Fitting a nanobody to a helix and strand surface of a DUF4019 protein

This site on a bacterial DUF4019 domain-containing protein posed a mixed chemical problem. Its helices set greasy side chains among polar and charged ones, while a neighbouring strand offered backbone groups for hydrogen bonding. A binder had to cover the nonpolar surface without burying polar atoms that lacked partners. All structures and outcomes here were computed, not measured, and reflect how a prediction rated each variant's interface.

Target sequence: MLIAGMFVLAGCSAGKDLPLAEQGVTDFHKKLDAGQFDALYAAAGDDLKRSATAATWDQLLAAVHRKLGAFKSGSSAGWNDNFTPSGHFLYLNYASDYERGKAQENFAFRITGGKALLVGYHVNSDALILN

Starting nanobody: QVQLQESGGGLVQPGGSLRLSCAASGLTSRIQNYGWFRQAPGKEREFVAMILLLIDSTDYADSVKGRFTISRDNGKNTVYLQMDSLKPEDTAVYYCAATKRVVAVGRIPGNYESWGQGTQVTVSS

The two are predicted to dock like this:
């Protein structure tokens, strides 16, 4: 059945890829707190490396870490699974609590070969403006 | 809500220069990234340049690197694109874009929440 094939494809993507990406978010927050920005860059997908240098990435995350303080907790606020001609991308949205304020964080992962590679990071927080 | 207004487009000879301006109004104190994009007839909108205000970092498409410079006026909520050594391939409508998010990878149009209406740049001999 054509409908059964489409259901299996959608279920497989949500069932396997989302936990990989969520573990990527957990790893991101641990390394951000530890100041291990170079490790995040090294493990990132090529999309991110082509768009930002390691030095710019370090400066960005150092500023985020300084202004927000330590990560405390976060909860998923939704996700979007996107198949495009350029690749398979999974976007995760988090409502996060940091030492110095709340943040909305958006993560983009390229899904390839059973891996979720970080290819984008966005953050919005009043703490980034007020400090 | 942020409103963006481009200006400074026009007709110029190859090798010439233009300076585009993007004036932001509204809730501008929350803007974290500005981008310039362009769209030539029959082509997709493409990235030109970006500035991330949090760390005053800039990024450029390879096709314009060394010829174009993005900058800002801290006192006027205005972002500029200085375009030097212009080529016919630079002919396009140029769009200013802005977002309140800190965007580590600012090359994708979908990363930007606000857009101007565009200004035409024509480079012809």
């Amino acid at each position: 059945m054509l409908i059964a094939g489409m259901f299996v494809l959608a279920g497989c993507s949500a069932g396997k890829d989302l936990p990989l990406a969520e573990q990527g978010v957990t790893d991101f927050h641990k390394k951000l707190d530890a100041g291990q920005f170079d490790a995040l860059y090294a493990a990132a997908g090529d999309d991110l490396k082509r768009s930002a240098t390691a030095a710019t990435w370090d400066q960005l995350l150092a500023a985020v870490h300084r202004k927000l303080g330590a990560f405390k907790s976060g909860s998923s606020a939704g996700w979007n699974d996107n198949f495009t001609p350029s690749g398979h991308f999974l976007y995760l949205n988090y409502a996060s609590d940091y030492e110095r304020g709340k943040a909305q964080e958006n993560f983009a992962f390229r899904i390839t070969g059973g891996k979720a590679l970080l290819v984008g990071y966005h953050v919005n927080s009043d703490a980034l403006i007020l400090n | 809500q942020v409103q963006l207004q481009e200006s400074g487009g026009g007709l110029v000879q190859p090798g010439g220069s233009l300076r585009l301006s993007c004036a932001a109004s509204g809730l501008t104190s929350r803007i974290q990234n500005y981008g310039w994009f362009r769209q030539a007839p029959g082509k997709e909108r493409e990235f030109v340049a970006m500035i991330l205000l949090l760390i005053d970092s800039t990024d450029y498409a390879d096709s314009v690197k060394g010829r174009f410079t993005i900058s800002r006026d801290n006192g006027k909520n205005t972002v500029y694109l200085q375009m030097d050594s212009l080529k016919p391939e630079d002919t396009a409508v140029y769009y200013c874009a802005a977002t309140k998010r800190v965007v580590a990878v600012g090359r994708i149009p979908g990363n930007y929440e606000s857009w101007g209406q565009g200004t035409q740049v024509t480079v012809s001999s």

Numbering is sequential along each chain, not by an antibody scheme. At the start, the nanobody's R30 in CDR1 formed a salt bridge with target D126. In CDR2, L52, L54 and I55 lay along the target helix spanning Q59 to K67, and in CDR3, V102 and A104 paired backbone to backbone with target V123 and Y121. Each trial was made on the best design so far, called the baseline, and compared with it.

Trial 1 was S29E in CDR1, which ranked about level with the start and was not kept. Serine only grazed target I129, and glutamate did the same, so the added charge apparently found no partner.

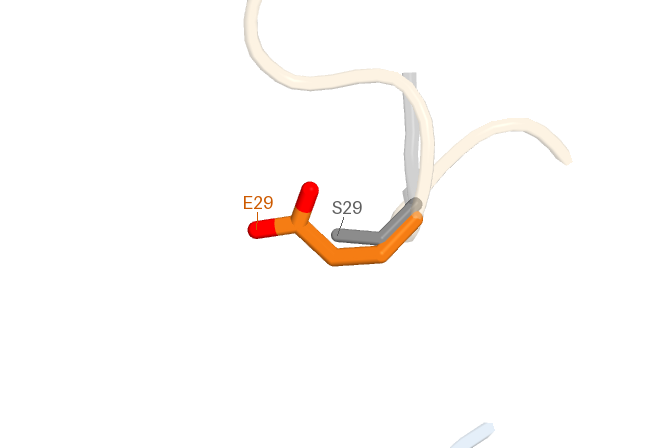
S29E, with no target residue near enough to draw; close-ups show the old side chain in gray, the new one in orange and target residues in blue. The close-ups each come from a single predicted structure, whose polar contacts are dashed; the discussion ignores those that don't recur across predictions.

Trial 2 made L52R in CDR2, and computed binding went up sharply. Leucine had rested against target L60. Arginine instead hydrogen bonded to the backbone of target S51, and the nanobody's D59 also gained a hydrogen bond to that serine. A long side chain tipped with donors probably reached polar groups that leucine could not use. L52R entered the baseline.

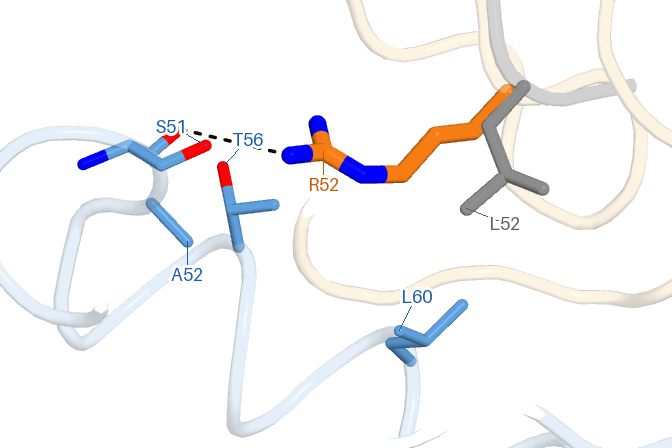
L52R with target S51, A52, T56 and L60.

In trial 3, V103P in CDR3 ranked lower and was dropped. Proline lay against target H122 as valine had, but the nanobody's R52 and D59 lost their hydrogen bonds to target S51. Proline restricts backbone angles, so it may have shifted the loop and, with it, the seating of CDR2.

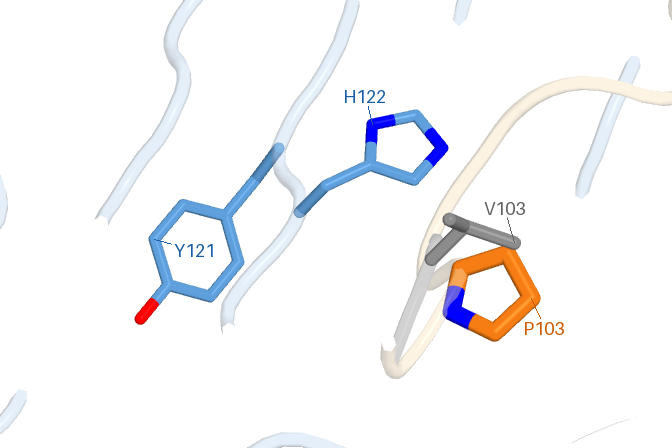
V103P beside target Y121 and H122.

Trial 4, G110E in CDR3, left computed binding essentially unchanged. Neither glycine nor glutamate kept up any contact with the target, which likely left the carboxylate nothing to contribute. Glycine stayed.

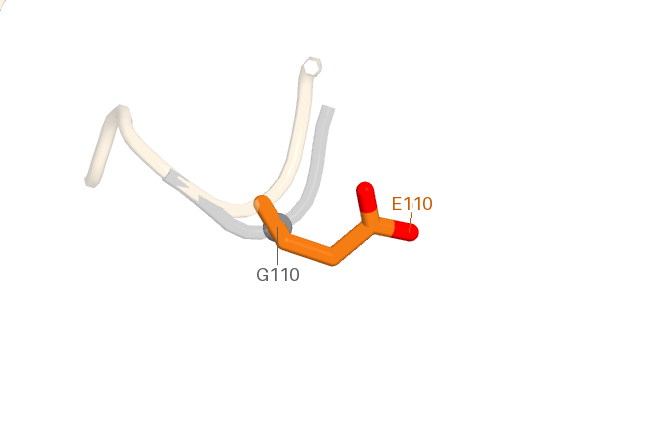
G110E, with no target residue close enough to show.

With I55G in CDR2, trial 5 sent computed binding down. Isoleucine had covered target Q59 and L60, whereas glycine merely brushed Q59. Nearby contacts rearranged: the nanobody's R52 and L54 settled on target L60 and its S57 on target T56, while its L54, V102 and R107 came away from target K67, L60 and S51, respectively. The reshuffle seemingly could not replace a branched hydrophobe against the helix, and isoleucine was retained.

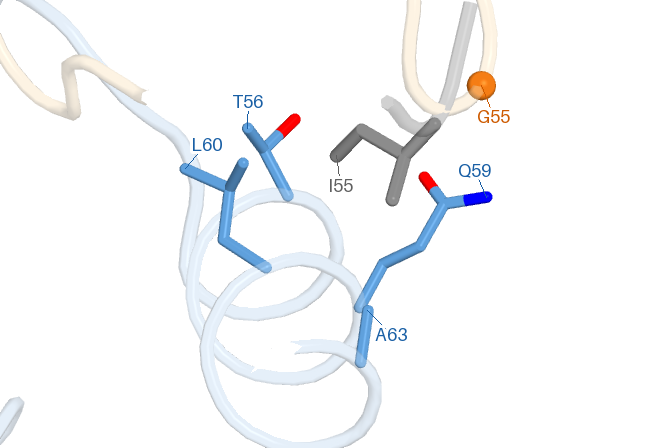
I55G with target T56, Q59, L60 and A63.

Trial 6 tested E113D in CDR3, and the ranking hardly moved. The mutation shortened an acidic side chain that had no lasting target contact at either length. The baseline stood.

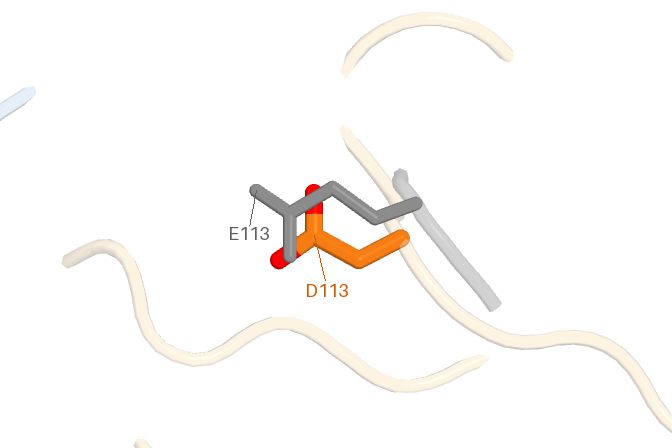
E113D, with no target residue in drawing range.

Trial 7 introduced N111K in CDR3, which ranked below the baseline. Asparagine had hydrogen bonded to target H122, while lysine only leaned on H122 and target N106. The nanobody's K100 gained contact with target N124 and its R101 a hydrogen bond to target N106, without making up the difference. A short amide, able to donate or accept, plausibly suited the histidine better than a long cation. Asparagine remained.

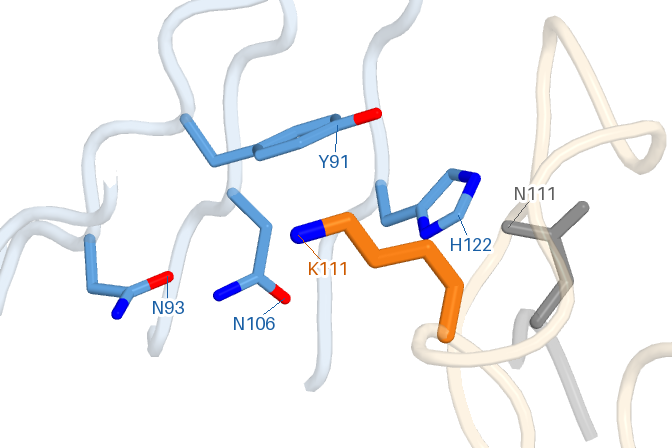
N111K among target Y91, N93, N106 and H122.

Trial 8 combined G110E and E113D, and computed binding held about steady. Both CDR3 positions still lacked a persistent target partner, though the nanobody's K100 picked up contact with target N124. The mutations were as neutral together as apart, and neither was adopted.

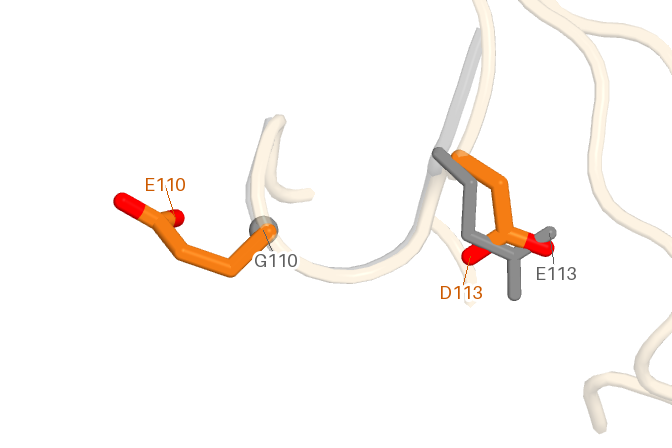
G110E and E113D, with no target residue near enough to appear.

In trial 9, A104E in CDR3 lowered computed binding. Alanine had nestled against target W57 and Y121 and made a backbone hydrogen bond with Y121. Glutamate kept only the W57 contact. The nanobody's R52 and D59 also lost their bonds to target S51, and R52 moved onto target L60 as the nanobody's V102 left it. This aromatic niche probably had little room for a larger, charged group, so the mutation was discarded.

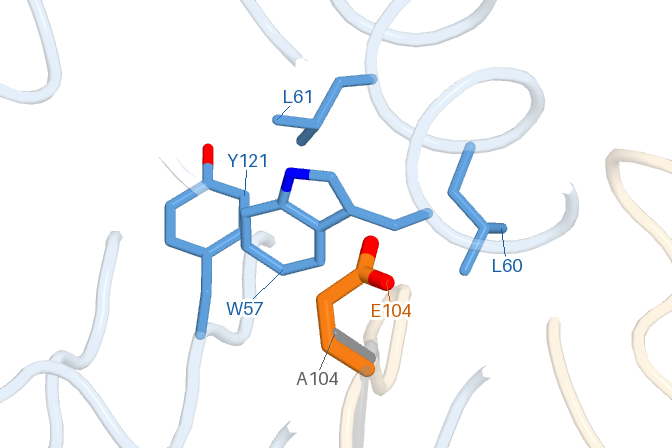
A104E with target W57, L60, L61 and Y121.

Trial 10 paired S29F in CDR1 with I108L in CDR3, and the design ranked higher. Phenylalanine sat against target I129, which serine had only skimmed, and leucine lightly touched target Y91, where isoleucine had no consistent contact. The nanobody's K100 also met target N124, and its R107 came near target R50, a potentially repulsive pairing of positive charges. A ring covering I129 would fit the lack of benefit from glutamate at position 29, but neither mutation was tested alone, so the credit belongs to the pair. Both joined L52R in the baseline.

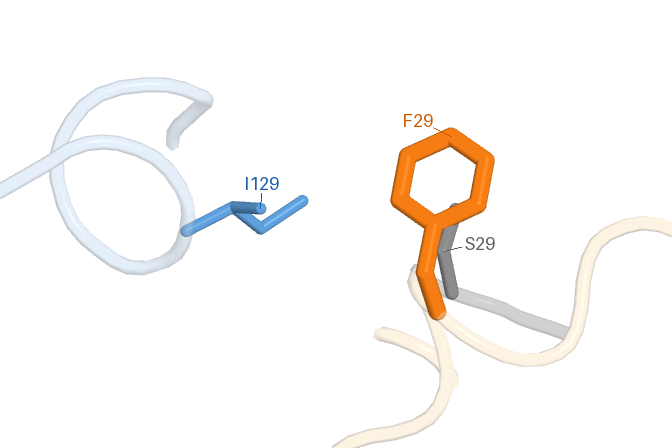
S29F next to target I129.

Trial 11 was R30L in CDR1, and computed binding fell. Leucine preserved the contact with target I129 but could not form arginine's salt bridge with target D126. The nanobody's R107 no longer sat close to target R50, yet any relief seems to have been outweighed by the lost charge pair. Arginine was kept.

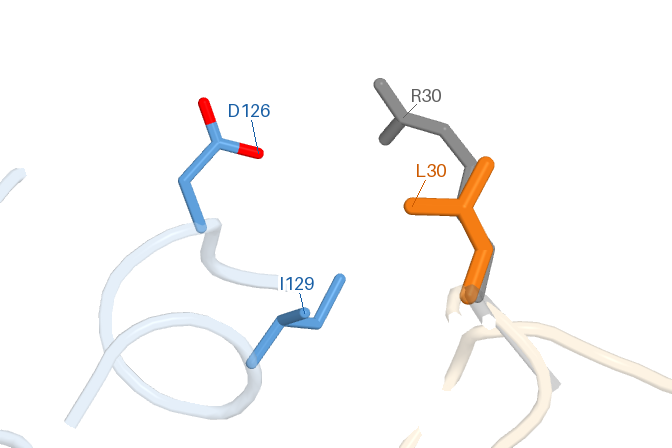
R30L with target D126 and I129.

For trial 12, K100Y in CDR3 ranked much the same as the baseline and was set aside. Tyrosine rested on target N124 just as lysine had, suggesting that this contact depended on neither the charge nor the ring.

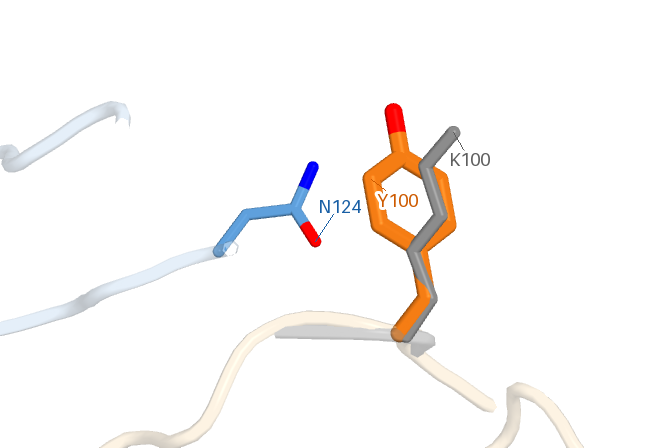
K100Y beside target N124.

Trial 13, S57G in CDR2, made no appreciable difference to computed binding. Serine's faint touch on target T56 disappeared, and the nanobody's R52 came to lie against that threonine. Its V105 left target G120, and its R107 drew away from target R50. The serine looked dispensable, but removing it brought no gain, so it stayed.

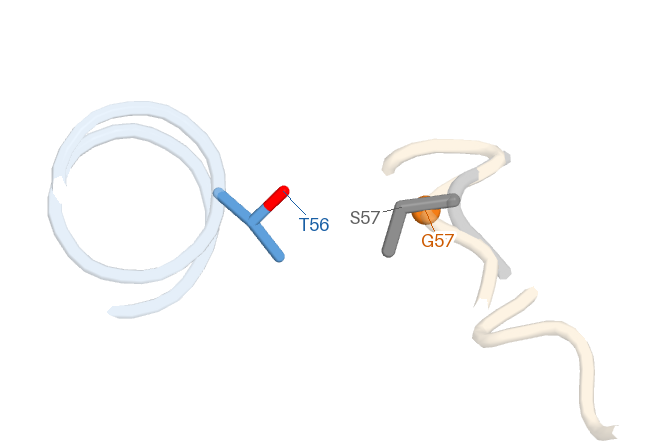
S57G near target T56.

Trial 14 made V103G in CDR3, and computed binding went up. Valine had pressed against target H122, while glycine only grazed target L60, Y121 and H122. The nanobody's R52 gained contact with target T56, but its D59 lost the hydrogen bond to target S51, its A104 the backbone bond to target Y121, and its V105 the contact with target G120. These contacts do not explain the gain. Since proline ranked below valine and glycine above it, backbone freedom may have mattered here. V103G was carried forward.

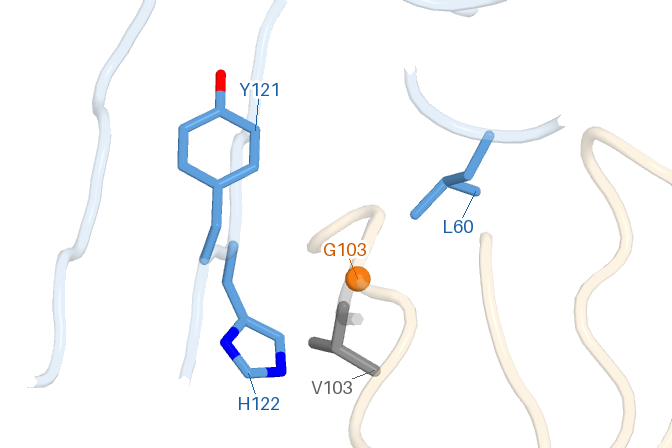
V103G with target L60, Y121 and H122.

Trial 15 combined R30F in CDR1 with L54E in CDR2, and the design ranked far lower. In the baseline, R30 had paired with target D126 and touched I129, while L54 lay against target A63 and K67. The variant could not be placed reliably on the target, so its contacts are unknown. Losing the salt bridge while putting a charge on a largely nonpolar helix face is a plausible cause, but the two effects cannot be separated. Neither mutation was kept.

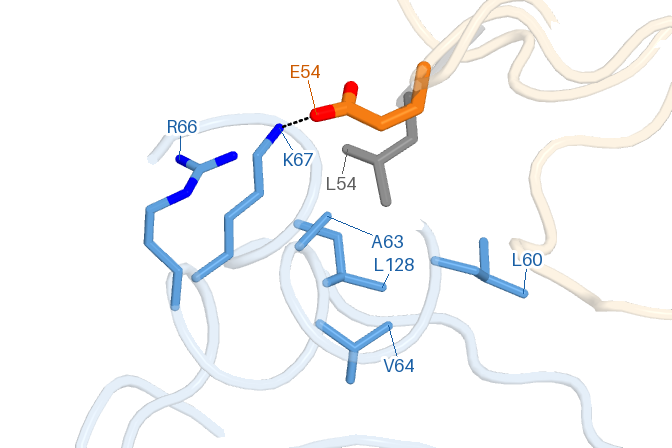
L54E with target L60, A63, V64, R66, K67 and L128.

The best design overall was that of trial 14, carrying S29F, L52R, V103G and I108L. It ranked far higher than the start, and its interface was predicted with confidence.

Final sequence: QVQLQESGGGLVQPGGSLRLSCAASGLTFRIQNYGWFRQAPGKEREFVAMIRLLIDSTDYADSVKGRFTISRDNGKNTVYLQMDSLKPEDTAVYYCAATKRVGAVGRLPGNYESWGQGTQVTVSS

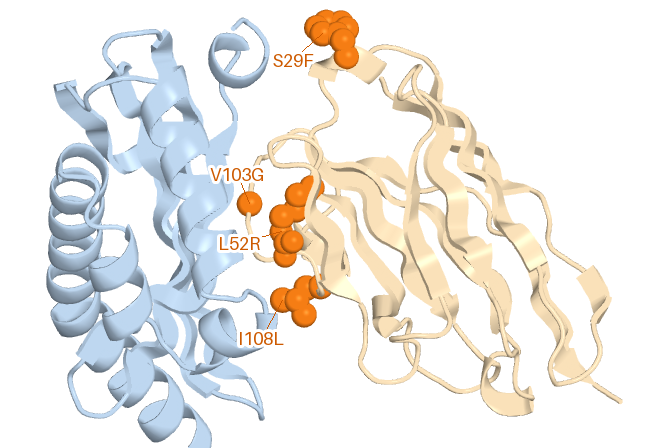
The whole final complex, with the target in pale blue, the nanobody in pale orange and side chains that differ from the start as orange spheres.

Against this target, the predictions favored a nanobody that covered the helix with hydrophobes and gave nearby polar groups a partner. Its L54 and I55 lay on the target's Q59 to K67 stretch, and its V102 contacted target L60, V123 and L128 while pairing with the V123 backbone. Arginine suited binder position 30, opposite target D126, and position 52, where it finished against target T56. In the final model, the nanobody's R101 also hydrogen bonded to target N106, and its V105 touched target S51 and made a backbone hydrogen bond to target H122.

Elsewhere on the binder, the predictions preferred flexible glycine at 103, small alanine at 104, an amide at 111, and F29 together with L108. They disfavored stiffening 103 with proline, putting glutamate at 104 or lysine at 111, stripping the side chain from 55, and replacing R30 with a hydrophobe, especially alongside glutamate at 54. The substitutions tried at 57, 100, 110 and 113 left computed binding about where it was.